Nanobody substitutions against an actinomycete Rieske subunit

The target is the Rieske iron-sulfur subunit of the cytochrome bc1 complex from Actinomycetes: MNARRRTVLSAGAAALVTGCGSSGGGGGGESSPPASGGAELTRTSEIPVGGGTIFEDRKVVVTQPAAGEFKAFSAVCTHAGCIVSSVAEGTIDCACHGSRFSVEDGAVEQGPATRPLPAERITVEGGSIRLA

The starting nanobody, numbered sequentially along its chain, is: QVQLQESGGGLVQAGGSLRLSCAASGSISSDNFMGWYRQAPGKEREFVAAIDWGGVTYYADSVKGRFTISRDNAKNTVYLQMNSLKPEDTAVYYCAVTDILRPGLTYWGQGTQVTVSS

Co-folded model of the target and the binder:
């Protein structure tokens, strides 16, 4: 017996003048359902080239070391477990004790941390970045 | 294989403007970034600006508000409008294309010299 799929589209959204003509979410527009149950973490536009953006609630930092190259790492500093505080000048910085990590590969560039930030898997599609 | 042909460099006085163009030929996936990097003598190559296929733009802080990147997808061409030029903008400007599906594979142009005199 076929399991009936509920229509996840609750209403067709026509292009509207105010706020959004968004049909990508919120019904009616055909959009890919999330394949792995993950919501969009961010857009590629939110990640500076040569830098990165910290998502504290997900404990992840996403970097763009070169235009079109996106990487992600745990935002949990490997020294004492603080959440990293900023990304600047090619490094991911932890304010607790001054550790710095490369935006390229999470490698320690300045202690006291001695272990790199673990990589996190992401997918990048159509301007959307999702945790794998 | 992708080939890139840059044009539009030259000598300009401070405060002036130049427009760079870069035409790409060959096979590129539709999900790509086109952009510009520059290298001044004795310095590392640095990012200037990029634009994805959908028109989202990225700029280095040093050029925001002065440079505008755009692209014509029908011609596979990226443009860099450079206004309010400063002597520190003097560099060889390189066109670059990165296929988002093949990260780490970037195609580079041969570079075009931009010289800003005071």
């Amino acid at each position: 017996m076929n399991a009936r799929r509920r229509t996840v589209l609750s209403a067709g959204a026509a292009a509207l003048v105010t706020g959004c003509g968004s049909s990508g979410g919120g019904g009616g527009g055909e959009s890919s359902p999330p394949a792995s149950g993950g919501a969009e973490l961010t857009r590629t536009s939110e990640i500076p080239v040569g830098g990165g953006t910290i998502f504290e609630d997900r404990k992840v930092v996403v970097t763009q070391p070169a235009a079109g190259e996106f990487k992600a790492f745990s935002a949990v500093c490997t020294h004492a477990g603080c959440i990293v505080s900023s990304v600047a000048e090619g490094t991911i910085d932890c304010a607790c004790h001054g550790s710095r990590f490369s935006v390229e590969d999470g490698a320690v560039e300045q202690g006291p941390a001695t272990r790199p930030l673990p990589a996190e898997r992401i997918t990048v599609e159509g301007g959307s970045i999702r945790l794998a | 294989q992708v080939q890139l042909q840059e044009s539009g460099g030259g000598l300009v006085q401070a405060g002036g403007s130049l427009r760079l163009s870069c035409a790409a030929s060959g096979s590129i996936s539709s999900d790509n970034f086109m952009g510009w990097y520059r290298q001044a003598p004795g310095k590392e190559r640095e990012f200037v600006a990029a634009i994805d296929w959908g028109g989202v733009t990225y700029y280095a802080d040093s050029v925001k508000g002065r440079f505008t990147i755009s692209r014509d997808n029908a011609k596979n061409t990226v443009y860099l409008q450079m206004n309010s030029l400063k002597p520190e903008d003097t560099a060889v400007y390189y066109c670059a294309v990165t296929d988002i599906l093949r990260p780490g594979l970037t195609y580079w142009g041969q570079g075009t010299q931009v010289t800003v005199s005071s």

All structures and effects on binding described here are computer predictions, not measurements.

What does I100V do in the binder's CDR3? The substitution is computed to be favorable. Ile100 rests against the target's Phe70 and Val124, whereas valine, one carbon shorter, keeps Val124 and meets Gly68 in place of Phe70. The smaller branched side chain may let the loop settle more comfortably while still offering a nonpolar surface. This candidate becomes the parent sequence.

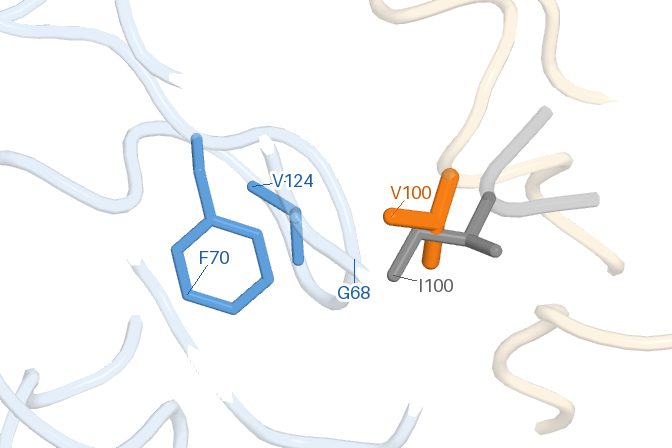
I100V beside the target's Gly68, Phe70 and Val124, with the old side chain in gray, the new one in orange and target residues in blue. Dashes in these pictures mark polar contacts in a single prediction; a bond that most other predictions lack is treated as absent in the text.

How does D31N in CDR1 fare? It is computed to be unfavorable, so Asp31 stays. The binder's aspartate only grazes the target's Val124, Glu125 and Gly126, and asparagine does the same while also brushing Gly127. The substitution removes a negative charge with little change in shape, but such faint contacts do not explain the decline.

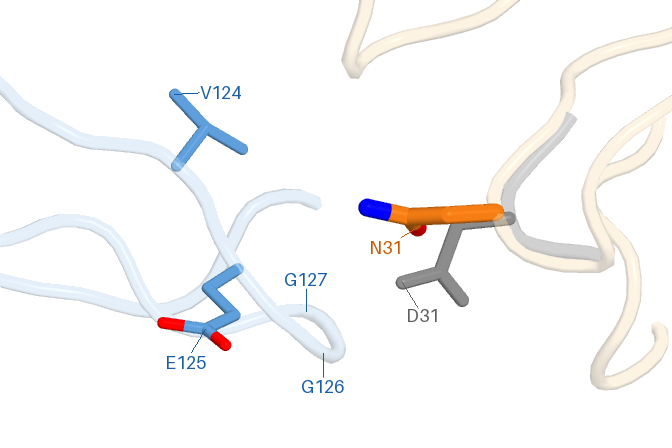
D31N near the target's Val124, Glu125, Gly126 and Gly127, with the old binder laid onto the new pose.

What happens when D31Y is combined with D52L in CDR2? The pair is computed to be strongly unfavorable and is dropped. In the parent sequence, Asp31 lies lightly against the target's Val124 to Gly126, and Asp52 just reaches the target's Thr44. The candidate has no reliable modelled pose, so its contacts cannot be read. Larger, uncharged side chains may suit these partly polar surroundings poorly, though neither substitution can be blamed individually.

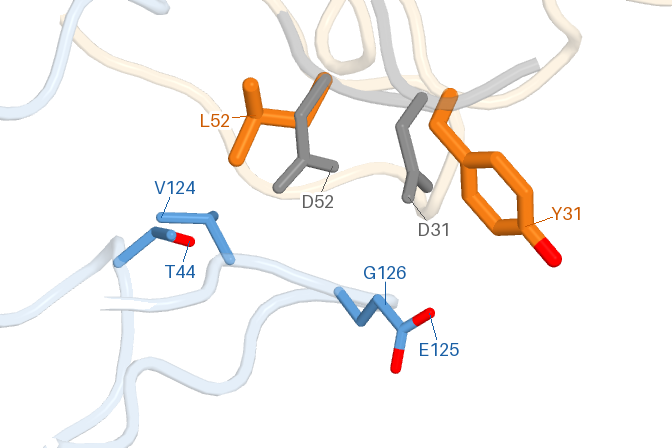
D31Y and D52L with the target's Thr44, Val124, Glu125 and Gly126, the candidate laid onto the earlier design's pose.

What is the effect of F33Y in CDR1? The computed effect is very unfavorable, and Phe33 is retained. Its ring sits against the target's loop residues Ala67, Gly68 and Phe70, while the tyrosine candidate cannot be placed with confidence. Tyrosine adds only a hydroxyl, which might lack either room or a hydrogen-bond partner in this spot.

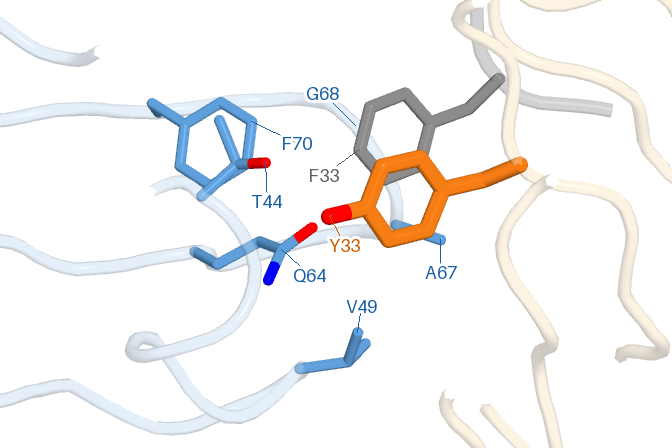
F33Y among the target's Thr44, Val49, Gln64, Ala67, Gly68 and Phe70.

How does the binder respond to D52E? This substitution is computed to be favorable. Asp52 hardly reaches the target's Thr44, which lies in a helix, but Glu52 forms a hydrogen bond with it. The extra methylene plausibly brings the same carboxylate within bonding distance. Elsewhere, the binder's Val100 loses its contact with the target's Gly68, yet the candidate comes out ahead, and Glu52 joins Val100 in the parent sequence.

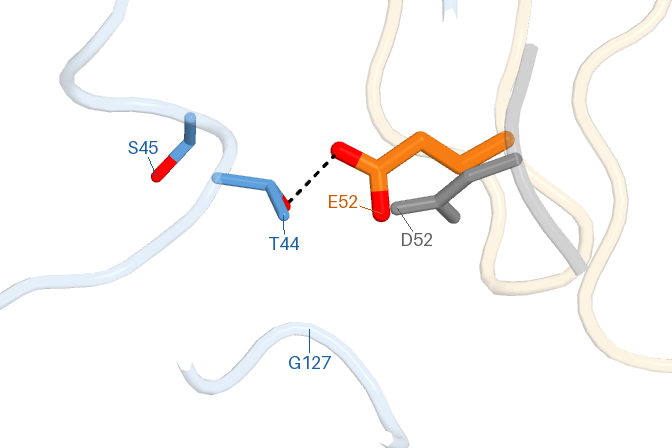
D52E with the target's Thr44, Ser45 and Gly127.

What comes of pairing D31Y with V100S? Together they are computed to be strongly unfavorable, and neither is kept. In the current parent sequence, Asp31 hydrogen-bonds to the backbone of the target's Gly126, whereas Tyr31 merely leans on that residue. Val100 packs against the target's Val124, but the small, polar Ser100 only skims Gly68 and Val124. Losing the hydrogen bond, the nonpolar packing or both could account for the result.

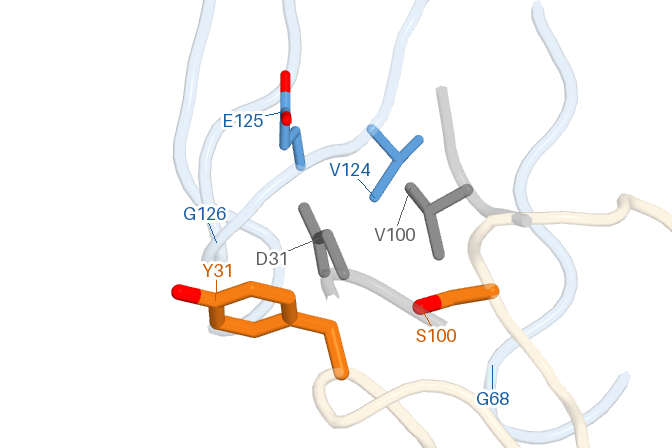
D31Y and V100S beside the target's Gly68, Val124, Glu125 and Gly126.

And what of F33L? Leucine here is computed to be highly unfavorable, leaving the parent sequence unchanged. The binder's Phe33 covers the target's Ala67, Gly68 and Phe70, but with leucine no dependable pose emerges. Since both side chains are nonpolar, hydrophobicity alone appears insufficient, and leucine's forked end may fit less well than a flat ring.

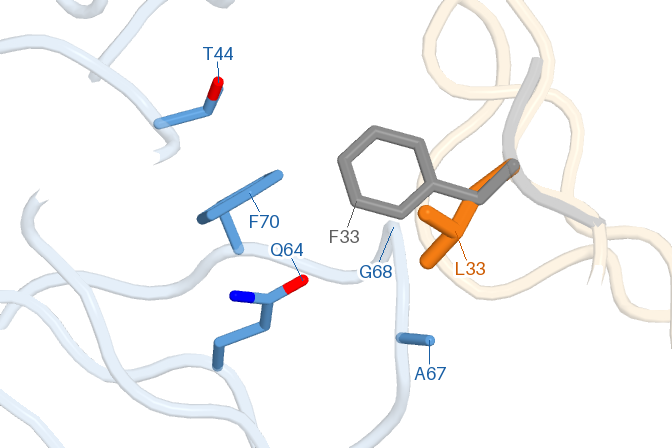
F33L with the target's Thr44, Gln64, Ala67, Gly68 and Phe70, the candidate laid onto the earlier design's pose.

How do F33N and the CDR3 substitution L101Y perform together? The combination is computed to be very unfavorable and is set aside. Asparagine puts a polar amide where Phe33 meets the target's Ala67, Gly68 and Phe70, and tyrosine adds bulk where Leu101 lightly touches the target's Val124. The candidate's placement is too uncertain to give new contacts. The earlier results make position 33 a suspect, but the effects cannot be separated.

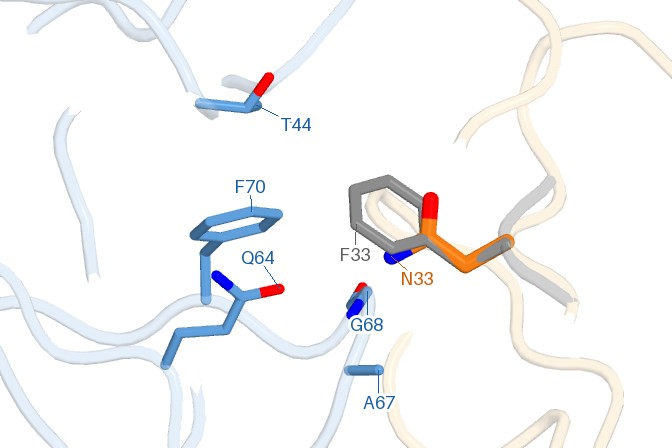
F33N with the target's Thr44, Gln64, Ala67, Gly68 and Phe70, the candidate laid onto the earlier design's pose.

What follows from L101A together with L105K, both in CDR3? This candidate is computed to be favorable. Ala101 gives up leucine's faint contact with the target's Val124 and makes no steady one of its own. Leu105 has no lasting contact with the target, while Lys105 just reaches its Glu69. A positive charge near that carboxylate may help, as may removing two little-used hydrophobic side chains. The contacts are too slight to settle the matter, and both substitutions enter the parent sequence with shared credit.

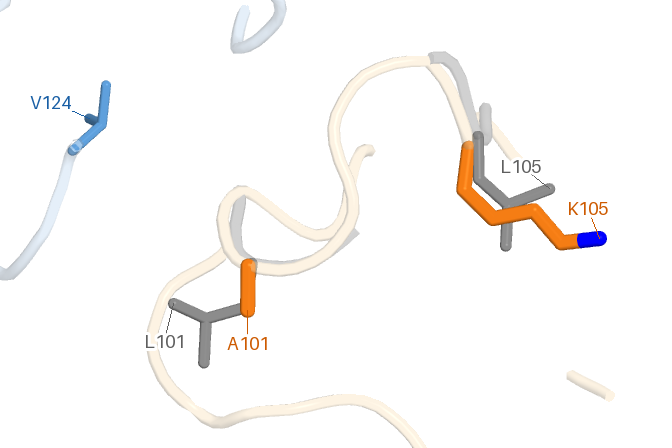
L101A and L105K, shown with the target's Val124.

What does F33Y do in this updated parent sequence? Again it is computed to be strongly unfavorable, and it is not adopted. Phe33 still lies on the target's Ala67, Gly68 and Phe70, and Tyr33 still yields no trustworthy pose. The repeat suggests that the difficulty is local to the added hydroxyl, since the substitutions at 52, 101 and 105 do not relieve it.

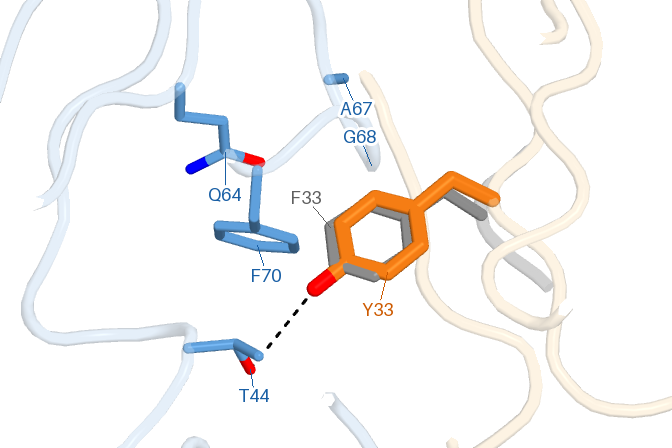
F33Y among the target's Thr44, Gln64, Ala67, Gly68 and Phe70.

How do A50S and Y58I in CDR2 turn out? They are computed to be very unfavorable as a pair, so the parent sequence stands. The binder's Ala50 grazes the target's Ala67. Its Tyr58 does much more, hydrogen-bonding to the backbone of the target's Thr44 and Ser45 and packing against Ser45 and Val49. The candidate has no well-defined pose. Isoleucine lacks tyrosine's reach and hydroxyl, which is a plausible cause, although the serine may contribute too.

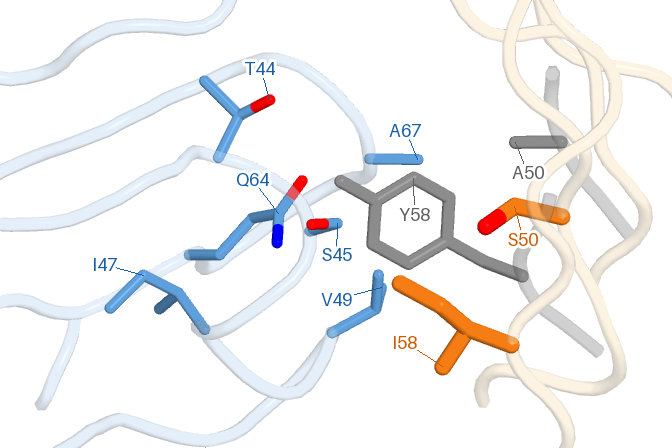
Y58I and A50S with the target's Thr44, Ser45, Ile47, Val49, Gln64 and Ala67.

What is the result of Y58L alongside K105T? The computed result is strongly unfavorable, and both are discarded. Leu58 keeps the contact with the target's Val49 but loses tyrosine's backbone hydrogen bonding to Thr44 and Ser45, along with the packing on Ser45. Thr105 loses lysine's light touch on the target's Glu69. The larger loss of contact is at position 58, hinting that nonpolar packing is not enough there, though this candidate does not isolate it.

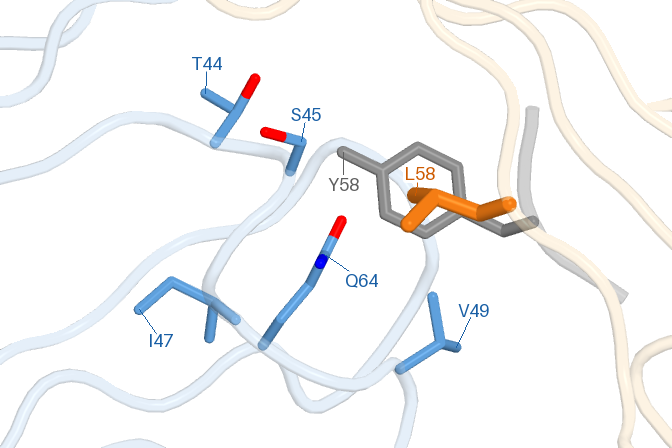
Y58L beside the target's Thr44, Ser45, Ile47, Val49 and Gln64.

Where does A50F lead? It is computed to be highly unfavorable, and Ala50 remains. The binder's methyl group only brushes the target's Ala67, and with phenylalanine the complex cannot be modelled confidently. A light contact need not mean spare room: the ring may crowd the target's loop or neighboring binder side chains.

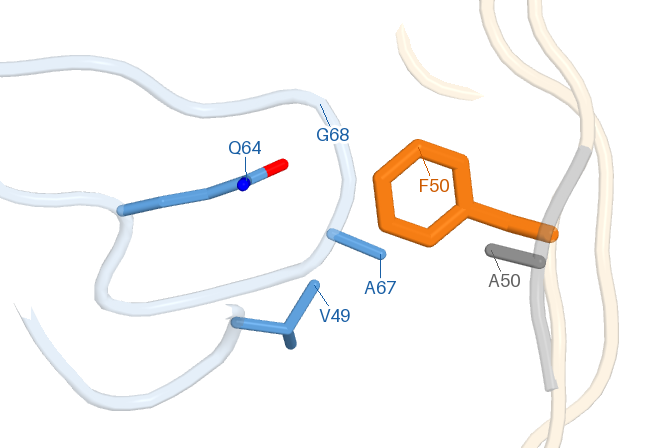
A50F near the target's Val49, Gln64, Ala67 and Gly68.

What does Y58E do by itself? Glutamate is computed to be strongly unfavorable and is not carried forward. Tyr58 bonds to the backbone of the target's Thr44 and Ser45 and lies against Ser45 and Val49, whereas Glu58 gives no credible pose. A carboxylate cannot donate a hydrogen bond as a hydroxyl can, and it is a poor partner for valine. Taken with the isoleucine and leucine candidates, this suggests that the position benefits from both the ring and the hydroxyl.

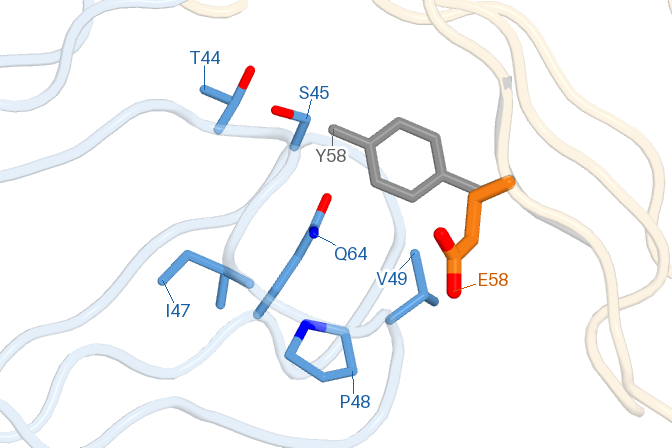
Y58E with the target's Thr44, Ser45, Ile47, Pro48, Val49 and Gln64, the candidate laid onto the earlier design's pose.

How does F33T compare with the parent sequence? It is computed to be roughly neutral, so Phe33 is kept. Thr33 holds on to the target's Ala67 and Gly68 but not Phe70, which the binder's Val100 now contacts. The binder's Tyr58 meanwhile stops packing on the target's Ser45. Val100 may be making up for the missing ring, so an aromatic residue is not essential at 33. The contacts do not show why threonine is tolerated when leucine is not.

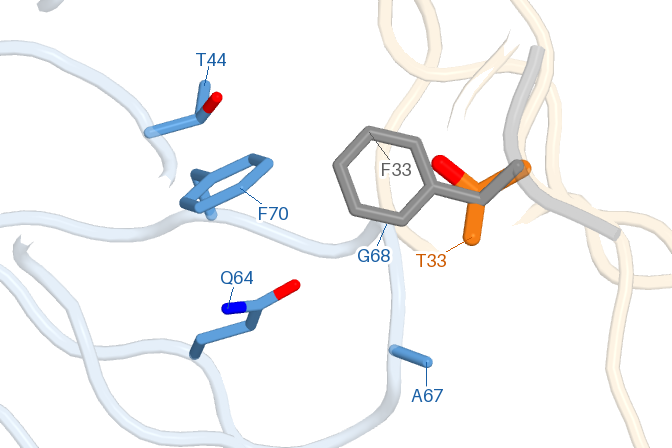
F33T among the target's Thr44, Gln64, Ala67, Gly68 and Phe70.

What happens with F33W? Tryptophan is computed to be very unfavorable and is left out. It keeps phenylalanine's contacts with the target's Ala67, Gly68 and Phe70 and extends to Thr44 and Gln64. The binder's Tyr58 gains a hydrogen bond to Thr44, while its Val56 loses contact with the target's Ser45. The added contacts do not account for the decline, though the larger ring may force a less comfortable fit.

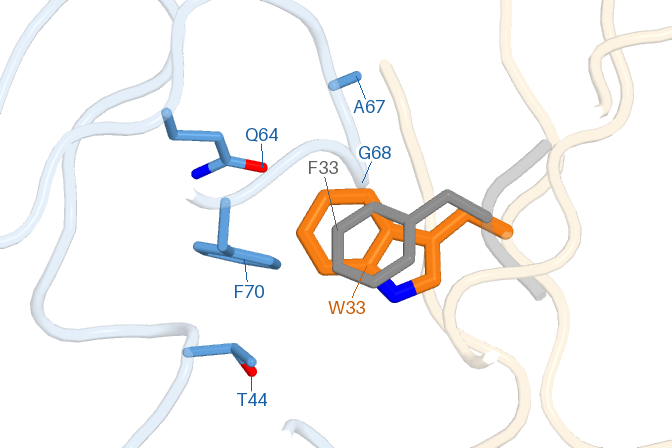
F33W among the target's Thr44, Gln64, Ala67, Gly68 and Phe70.

The best design overall carries D52E, I100V, L101A and L105K. It is computed to be far more favorable than the starting nanobody, with moderate confidence in its predicted interface.

Its sequence is: QVQLQESGGGLVQAGGSLRLSCAASGSISSDNFMGWYRQAPGKEREFVAAIEWGGVTYYADSVKGRFTISRDNAKNTVYLQMNSLKPEDTAVYYCAVTDVARPGKTYWGQGTQVTVSS

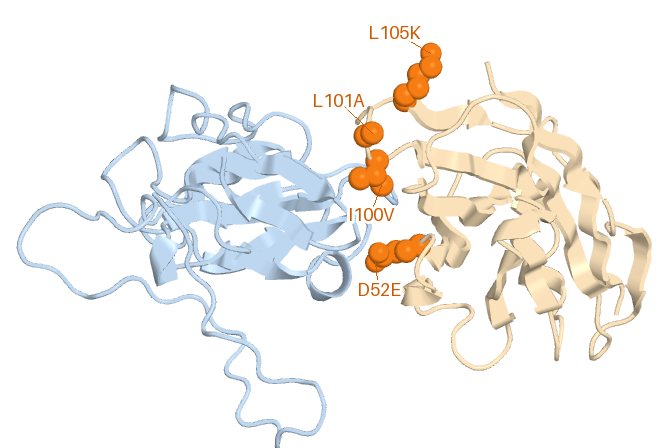
The whole final complex, with the target in pale blue, the binder in pale orange and the side chains that differ from the start as orange spheres.

What, then, does this target want from a binder? At its Thr44, Ser45 and Val49, the predictions favor Tyr58 for combined backbone hydrogen bonding and packing, and Glu52 for an acidic side chain long enough to reach Thr44. The binder's Val56 and Phe47 add nonpolar contact with Ser45 and Val49, respectively. On the target's Ala67 to Phe70 loop, they favor Phe33, with threonine about equal, and a small Ala50. The binder's Tyr37 and Thr98 hydrogen-bond to the Ala67 backbone, although they, like positions 47 and 56, are not varied here.

Near the target's Val124 and Gly126, the predictions favor a compact, nonpolar Val100 and the carboxylate of Asp31, with Ala101 and Lys105 supported only as a pair. They argue against asparagine at 31, against tyrosine, leucine or tryptophan at 33, against a bulky ring at 50, and against giving up Tyr58. Across the site, they favor side chains of well-matched length and shape over added bulk.